# Designing a minibinder for a CysQ family nucleotidase

The target is a 3'(2'),5'-bisphosphate nucleotidase of the CysQ family, from Caulobacteraceae.

Target sequence: PIRVRERPADAVALVSHSISDEDALRLAARNGCTQWQGMDSSLKFCLIAEGRFDAYPRTGPTSEWDTAAGQAVLEAAGGRVLAEDGRPLAYGKPGFLNGPFSAIGA

Starting binder: GDDDDDDDDEEDIAFLKYLKKLIKRVGKENREKVVRALRINSMRAKYKAKKNSELAKLLKEIVEDMIEEYPELKDKLKKILKLVS

Modelled complex:
């Protein structure tokens, strides 16, 4: 079975290519990561679930169908997907719109 | 720019094909999380039914594969199958 990795000292966040280097560094740091890498695919959830990366902070809008399958894979591997309030990202919302979230491995 | 998290069916299809391969690697105790995800994606198919029949077809295939693989979840999965049919 797939599993998130134990978080290394130099943990790496995955972020959208659309954000600035300054914002990427800030989002990485808020998630306990010292490094970051750009990627524009929902595969970010899977790469964290497979133990290749450690976090995916997201500030721009997404729809629930953009996150539901990745969240299921990541949670099955021992990770979490948290909304701004620290609770698991919820589903069934009006319009199926997500606010910001962080997908987290270990 | 590169921030294209709009409803892009090609990325959704590629991801669901990837998920189809991962189903057998999901541990038994976490299968309900996968069922939840399939329910939400099936609601998308119903919500967007006029725009993308390929996505709905792929979700149906995934649900059918899960019924074969996990017969103990058959009742829950059949409810999801109604959403994509």
């Amino acid at each position: 079975p797939i599993r998130v990795r134990e978080r290394p000292a130099d943990a790496v966040a995955l972020v959208s290519h659309s954000i600035s280097d300054e914002d990427a560094l800030r989002l990485a740091a808020r998630n306990g990561c010292t490094q970051w890498q750009g990627m524009d695919s929902s595969l970010k959830f899977c790469l964290i679930a497979e133990g290749r990366f450690d976090a995916y902070p997201r500030t721009g809008p997404t729809s629930e169908w953009d996150t539901a399958a990745g969240q299921a894979v990541l949670e099955a591997a021992g990770g979490r997907v948290l909304a701004e309030d620290g609770r698991p990202l919820a589903y069934g919302k009006p319009g199926f719109l997500n606010g910001p979230f962080s997908a987290i491995g270990a | 720019g590169d921030d294209d998290d709009d409803d892009d069916d090609e990325e959704d299809i590629a991801f669901l094909k990837y998920l189809k391969k991962l189903i057998k690697r999901v541990g038994k105790e976490n299968r309900e999380k996968v069922v939840r995800a399939l329910r939400i994606n099936s609601m998308r198919a119903k919500y967007k039914a006029k725009k993308n029949s390929e996505l709905a077809k792929l979700l149906k295939e995934i649900v059918e594969d899960m019924i074969e693989e996990y017969p103990e979840l058959k009742d829950k999965l059949k409810k999801i199958l109604k959403l994509v049919s």

Every structure and binding outcome here comes from a model, and none has been measured.

## Round 1

Problem: Does changing aspartate 3 to glutamine and lysine 33 to methionine make the starting design a weaker binder?

Solution: Yes, it is predicted to be weaker. The binder's Asp3, in the acidic N-terminal loop, forms a salt bridge with target Arg58, while Lys33 on helix 2 rests against target Ala72 and Glu75. Both replacements remove a charge, but the variant has no reliable pose to show which matters.

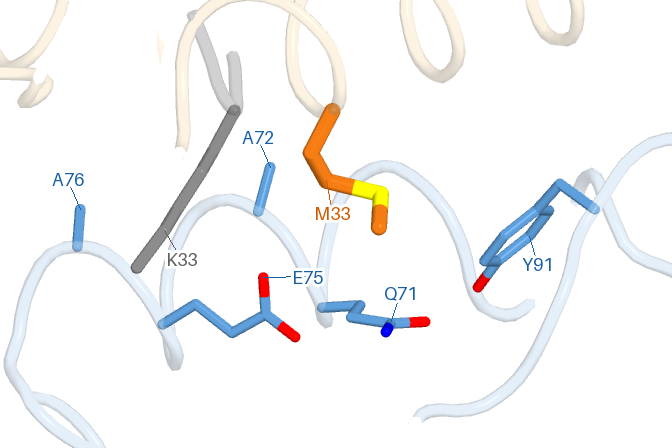
Lysine 33 to methionine near target Ala72 and Glu75, with the old side chain gray, the new one orange and target residues blue. Throughout, dashed lines are the polar contacts of just the one model drawn; the discussion ignores those that don't recur across predictions.

## Round 2

Problem: Would tyrosine 18 to arginine, with lysine 33 to valine, be a step backward?

Solution: Yes, predicted binding worsens. Tyr18 on binder helix 1 covers target Leu43 and Cys46 and hydrogen-bonds to Glu50. Arginine may suit that greasy patch poorly, and valine lacks the reach of Lys33, though the model cannot place this variant with confidence.

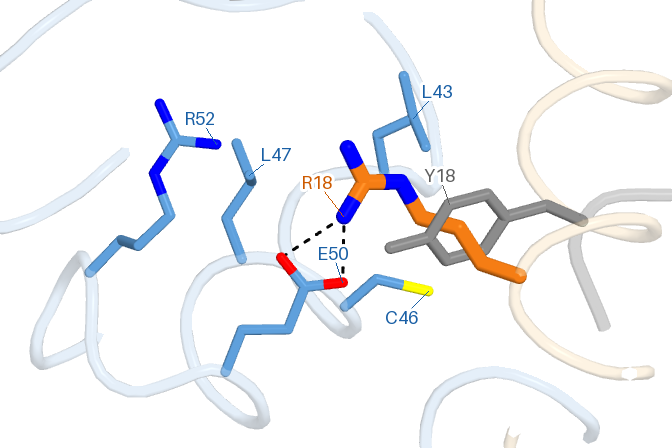
Tyrosine 18 to arginine beside target Leu43, Cys46 and Glu50.

## Round 3

Problem: Is binding preserved with aspartate 3 to glutamine and leucine 19 to serine?

Solution: No, the model expects it to be reduced. Glutamine again removes the charge facing target Arg58. Leu19 on binder helix 1 only grazes target Ala69 and Val73, but serine may leave that nonpolar surface less covered. The new pose is uncertain.

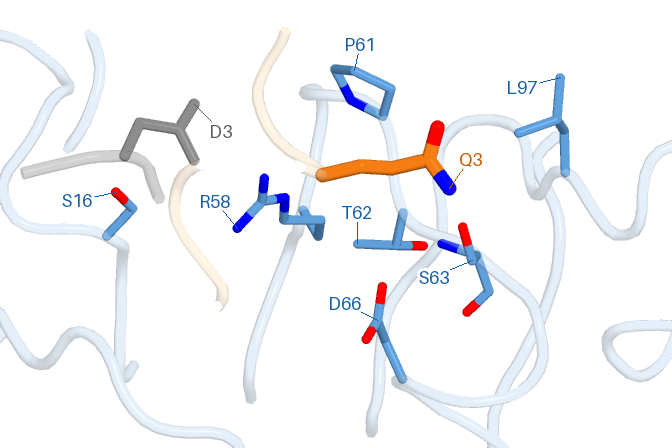
Aspartate 3 to glutamine, overlaid on the earlier pose near target Arg58.

## Round 4

Problem: Do leucine 22 to proline and arginine 36 to isoleucine strengthen, weaken or preserve binding?

Solution: They weaken it, by this estimate. The binder's Leu22 sits against target Ile2 and Val73, whereas Arg36 on helix 2 just brushes target Glu75. No dependable pose emerges, and a plausible cause is proline disrupting helix 1.

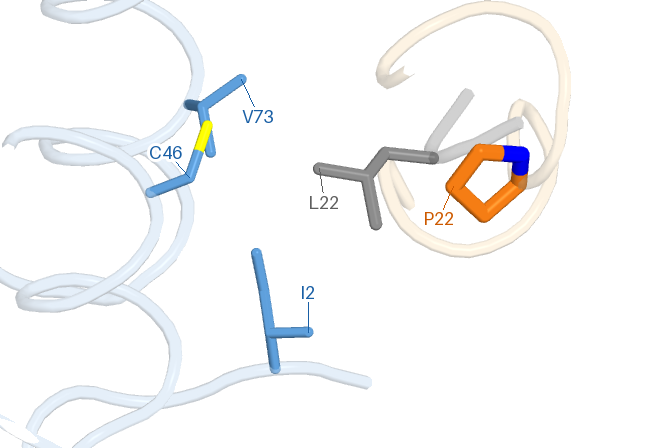
Leucine 22 to proline, overlaid on the earlier pose near target Ile2 and Val73.

## Round 5

Problem: Do lysine 33 to glutamine and methionine 43 to phenylalanine make a weaker binder?

Solution: Yes, weaker in the prediction. Met43 on binder helix 2 lies against target Phe96, where a rigid ring may fit less easily than a flexible chain. Position 33 also loses its charge near target Glu75. With the pose unresolved, neither explanation is established.

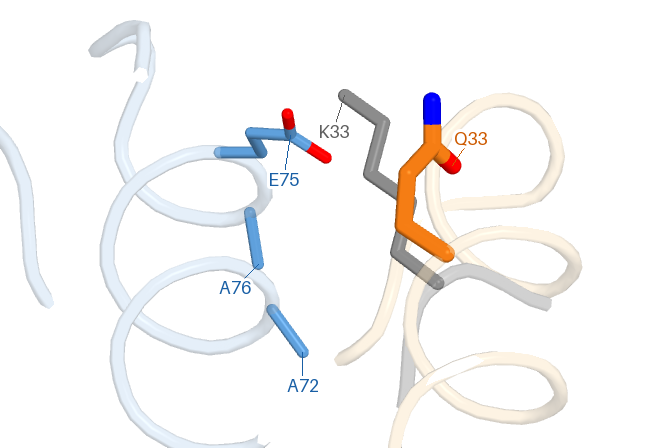
Lysine 33 to glutamine beside target Ala72, Glu75 and Ala76.

## Round 6

Problem: Would arginine 25 to tryptophan, with alanine 37 to glutamate, set the binder back?

Solution: Yes, predicted binding worsens sharply, with no trustworthy pose. Arg25 on binder helix 1 touches target Ile2 and forms a salt bridge with Glu50, which tryptophan cannot do. Ala37 on helix 2 nestles against target Ala68 and Ala69, probably a cramped, oily place for a carboxylate.

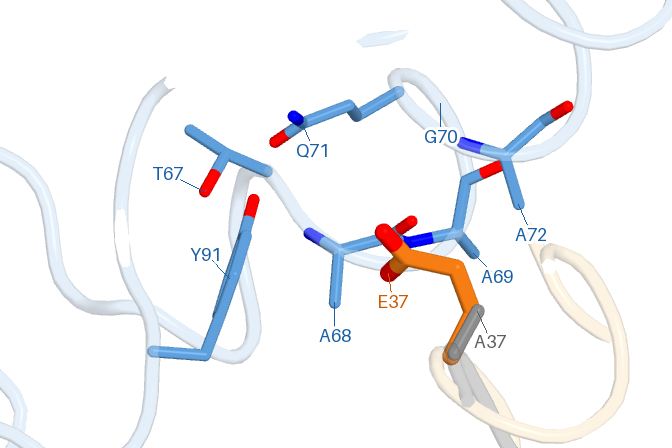
Alanine 37 to glutamate, overlaid on the earlier pose near target Ala68 and Ala69.

## Round 7

Problem: Is binding preserved with aspartate 5 to glutamate and lysine 33 to aspartate?

Solution: Yes, it is essentially preserved in the model. The binder's loop loses the salt bridge from position 5 to target Arg58. Asp33 still touches target Ala72 but brings a like charge close to Glu75. The contacts don't explain this tolerance, though it suggests Lys33 is not indispensable. The starting design remains the current lead.

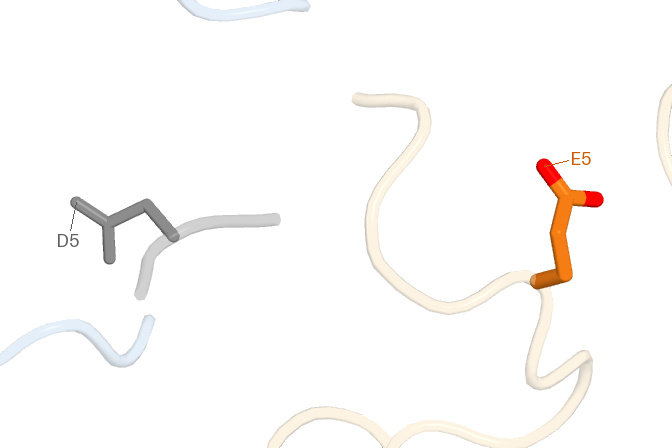
Aspartate 5 to glutamate, with the old binder laid onto the new pose and no target residue near enough to draw.

## Round 8

Problem: What is the best estimate for aspartate 4 to serine together with tyrosine 18 to tryptophan?

Solution: Binding weakens greatly, by this estimate. The binder's Asp4 has no stable target partner here, although serine makes the loop less acidic. Tryptophan drops the hydroxyl that Tyr18 offers target Glu50 and may crowd Leu43 and Cys46. The model finds no convincing pose.

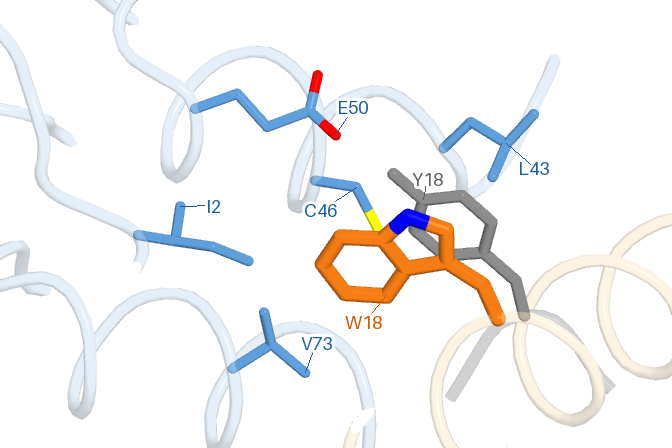
Tyrosine 18 to tryptophan beside target Leu43, Cys46 and Glu50.

## Round 9

Problem: Is the binder weaker with aspartate 2 to asparagine and leucine 19 to lysine?

Solution: Yes, it is computed to be weaker. The binder's Asp2 makes no lasting contact, while lysine at 19 would put a charge near target Ala69 and Val73. The pose is unclear, but together with the serine variant this hints that position 19 prefers a hydrophobic residue.

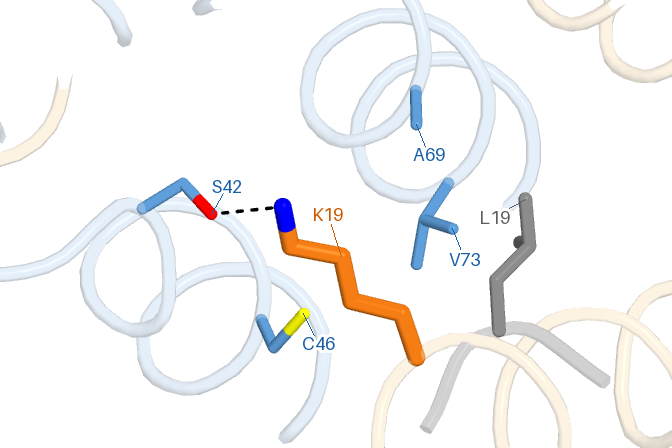
Leucine 19 to lysine near target Ala69 and Val73.

## Round 10

Problem: Would aspartate 2 to threonine, with tyrosine 47 to tryptophan, be a step backward?

Solution: Yes, modelled binding worsens. Tyr47 on binder helix 2 leans on target Trp65, and a larger ring may not fit the same way. The loop also loses a negative charge. Without a reliable pose, the cause stays open.

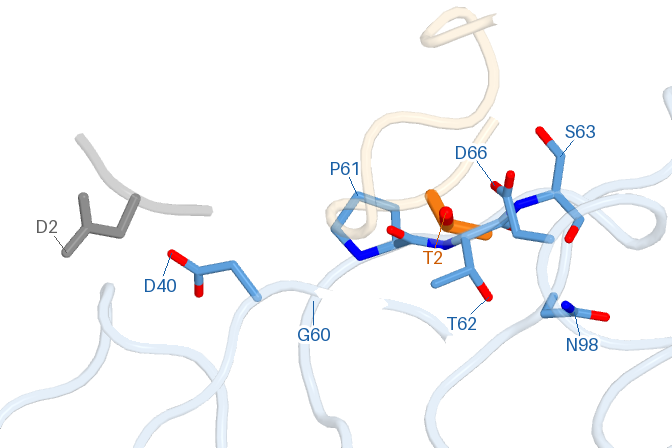
Aspartate 2 to threonine, overlaid on the earlier pose near target Pro61, Thr62 and Asp66.

## Round 11

Problem: Is binding preserved with asparagine 41 to phenylalanine and arginine 44 to lysine?

Solution: It is preserved and greatly improved, the model predicts. On binder helix 2, Asn41 only skims target Trp65, Ala68 and Ala69, whereas Phe41 settles onto Ala69. Lys44 keeps the contact arginine had with Trp65.

The pose also shifts, bringing binder Tyr18 onto target Val73, Leu19 onto Ala69 and Leu22 onto Ala76. Better burial of this nonpolar face is a likely reason for the gain, though neither mutation is tested alone. Both carry forward in the current lead.

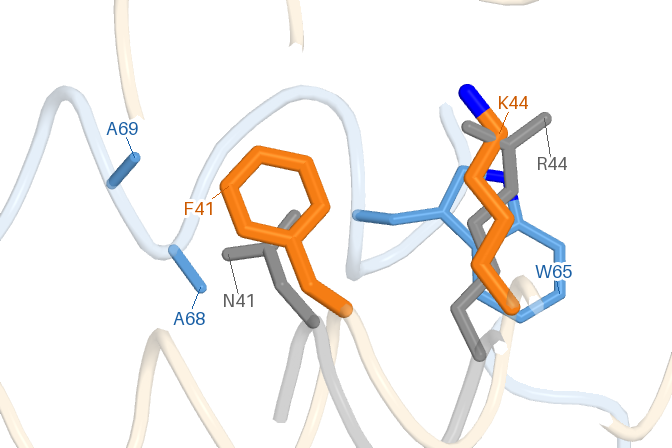
Asparagine 41 to phenylalanine and arginine 44 to lysine, against target Trp65, Ala68 and Ala69.

## Round 12

Problem: Do glycine 1 to tyrosine and lysine 48 to aspartate strengthen, weaken or preserve binding?

Solution: They weaken it greatly, by this estimate. In the current lead, Gly1 at the loop's tip grazes target Ser18, and Lys48 lies along target Trp65. Aspartate is shorter and oppositely charged, probably a poor partner for that ring, while tyrosine adds bulk at the tip. The variant's pose is undetermined.

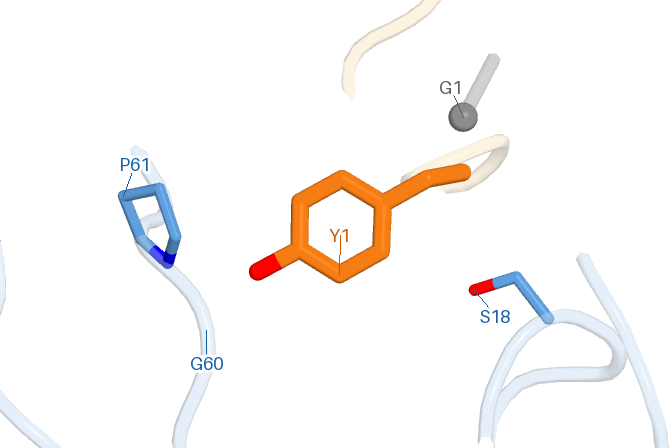
Glycine 1 to tyrosine near target Ser18, Gly60 and Pro61.

## Round 13

Problem: Do phenylalanine 15 to tryptophan and isoleucine 40 to methionine make a weaker binder?

Solution: Not weaker; predicted to be stronger, in fact. On binder helix 1, Trp15 keeps phenylalanine's contacts with target Ser42, Cys46, Ala69 and Gly70, trades Leu43 for Val73, and adds a hydrogen bond to Ser42. Small target side chains seem to leave room for the broad ring.

On helix 2, Met40 retains target Glu64, Trp65, Ala68 and Tyr91 but gives up Phe96. Binder Met43 gains Trp65, while Lys48 leaves it and Leu22 leaves Ala76. The mutations share the credit, and both join the current lead.

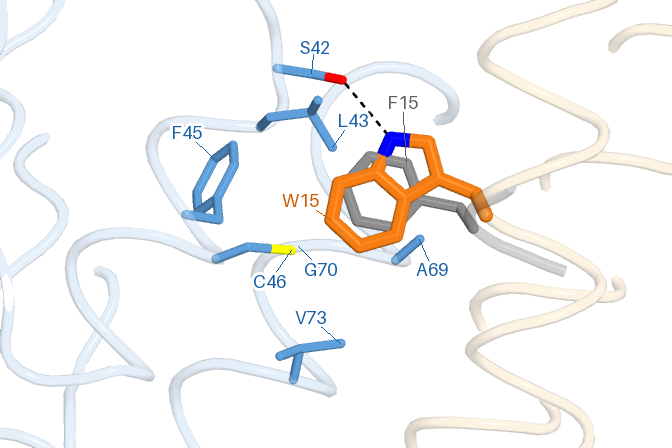
Phenylalanine 15 to tryptophan among target Ser42, Cys46, Ala69, Gly70 and Val73.

## Round 14

Problem: Would aspartate 2 to alanine, with alanine 37 to threonine, be a step backward?

Solution: Yes, predicted binding worsens. Binder position 2 stays only loosely in touch with target Arg58, now also brushing Pro61. Thr37 keeps target Ala68 and Ala69 and hydrogen-bonds to the Ala68 backbone. Binder Tyr47 gains target Phe96, but Leu19 loses Ala69, so the extra bulk may nudge helix 1 away.

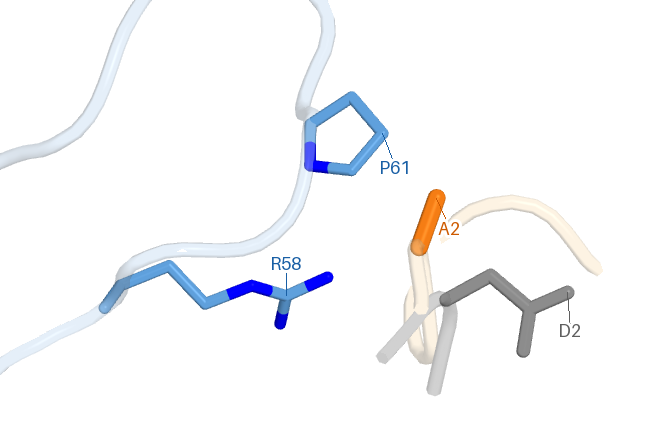
Aspartate 2 to alanine near target Arg58 and Pro61.

## Round 15

Problem: Is binding preserved with alanine 37 to leucine and tyrosine 47 to arginine?

Solution: No, it is sharply reduced in the prediction, and the model cannot settle on a pose. Leucine probably overfills the space against target Ala68 and Ala69, while arginine removes the binder ring resting on target Trp65.

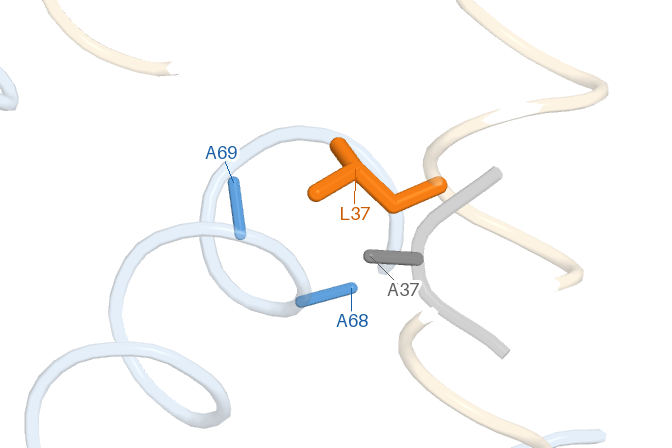
Alanine 37 to leucine against target Ala68 and Ala69.

## Round 16

Problem: What is the best estimate for glutamate 11 to glutamine together with lysine 33 to valine?

Solution: Binding weakens, by this estimate. Glu11 on binder helix 1 hydrogen-bonds to target Ser41 and Ser42, while Gln11 merely grazes Ser42. Val33 keeps target Ala72 but loses the salt bridge to Glu75. Binder Asn30 also leaves target Ala76. New contacts, from binder Leu22 to target Ala72 and Tyr47 to Phe96, apparently do not offset these losses.

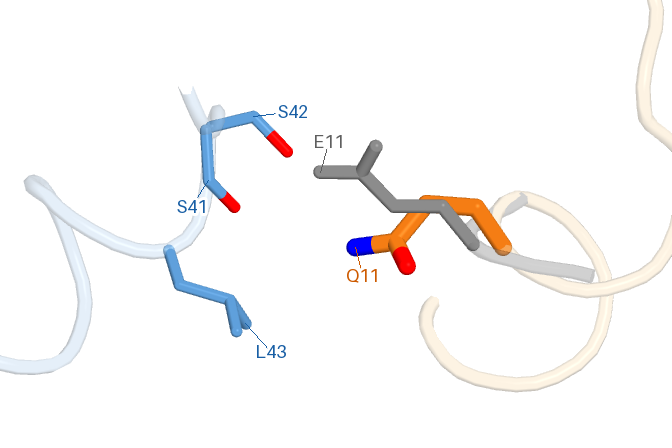
Glutamate 11 to glutamine beside target Ser41, Ser42 and Leu43.

## Round 17

Problem: Is the binder weaker with glutamate 11 to threonine and tryptophan 15 to methionine?

Solution: Not weaker, just about equivalent in the model. Both binder positions lose their hydrogen bonds, though Met15 still covers target Leu43, Cys46 and Ala69. Binder Asp7 now hydrogen-bonds to target Ser42, which may compensate, even as Tyr47 leaves target Trp65 and Asp6 nears the like-charged target Asp66. The current lead stays.

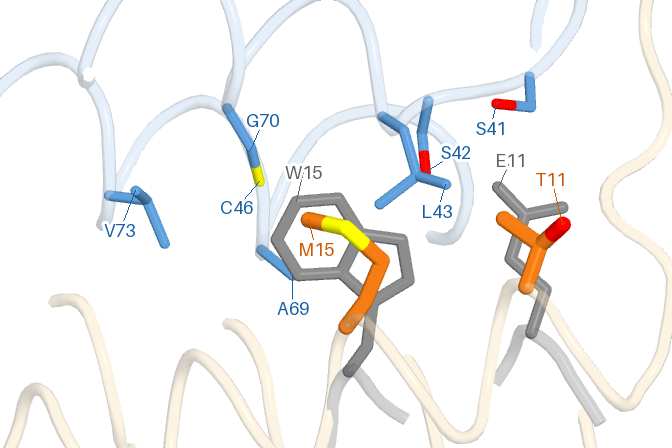
Tryptophan 15 to methionine and glutamate 11 to threonine, near target Ser41, Ser42, Cys46 and Ala69.

## Round 18

Problem: Would aspartate 4 to phenylalanine, with alanine 37 to valine, set the binder back?

Solution: Yes, predicted binding worsens greatly. In the current lead, Asp4 forms salt bridges with target Lys44 and Arg58. Phe4 swaps these for packing against target Ser42, Arg58, Thr62 and Asp66, and binder Asp3 picks up Ser41 and Ser42.

Val37 still meets target Ala68 and Ala69, but binder Leu19, Leu22 and Lys33 lose target Ala69, Val73 and Ala72, respectively. Valine may be wedging the surfaces apart.

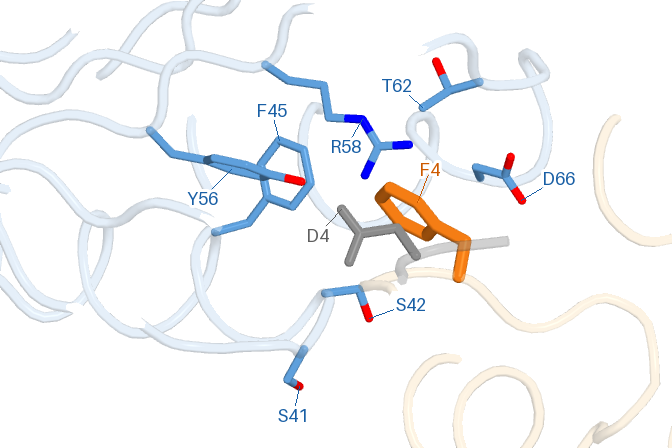
Aspartate 4 to phenylalanine among target Ser42, Arg58, Thr62 and Asp66.

## Round 19

Problem: Is binding preserved with aspartate 3 to threonine and phenylalanine 41 to valine?

Solution: No, the model expects a large reduction and offers no firm pose. Threonine cannot make the salt bridge to target Arg58, and valine probably covers target Ala69 less well than the binder's Phe41.

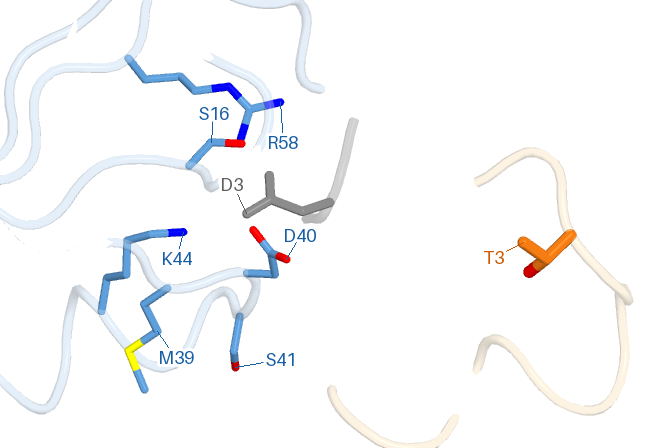
Aspartate 3 to threonine, overlaid on the earlier pose near target Lys44 and Arg58.

## The final design

The best design comes from round 13 and carries Trp15, Met40, Phe41 and Lys44. It is predicted to bind far better than the starting design, with a confidently modelled interface.

Final binder: GDDDDDDDDEEDIAWLKYLKKLIKRVGKENREKVVRALRMFSMKAKYKAKKNSELAKLLKEIVEDMIEEYPELKDKLKKILKLVS

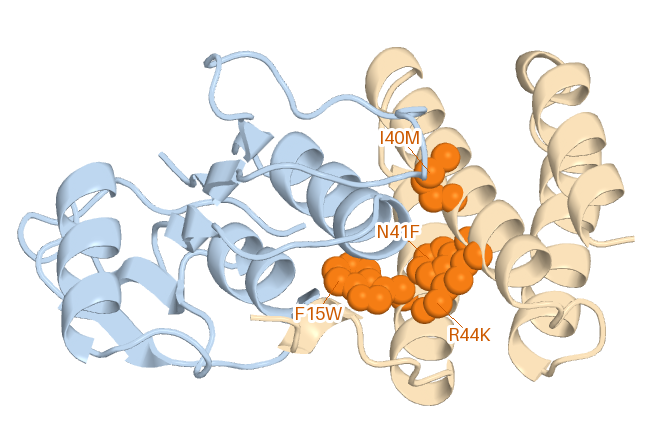
The final complex, with the target pale blue, the binder pale orange and side chains that differ from the start as orange spheres.

## What this target wants

The predictions favor hydrophobic cover for the target helix running from Glu64 to Ala76. Since mutations come in pairs, each single-position preference is an inference.

On binder helix 1, they favor a large nonpolar residue at 15, with Tyr18, Leu19 and Leu22 over target Ala69 and Val73. On helix 2, they favor an aromatic ring at 41 over Ala69, and Met40, Met43, Lys44 and Tyr47 around target Trp65. Position 37 appears to need alanine's small size, as every variant with something larger fares worse.

At the edges, the predictions favor Asp3 and Asp4 facing target Arg58, with Asp4 also reaching target Lys44. They also favor a hydrogen-bond partner for target Ser42, supplied by binder Glu11 and Trp15, though Asp7 may stand in. Binder Lys33 pairs with target Glu75 but seems more negotiable.

The changes to avoid, by these predictions, are bulk at 37, polar residues at 19, proline within helix 1, replacing the tyrosines at 18 and 47, and stripping negative charge from positions 2 to 4.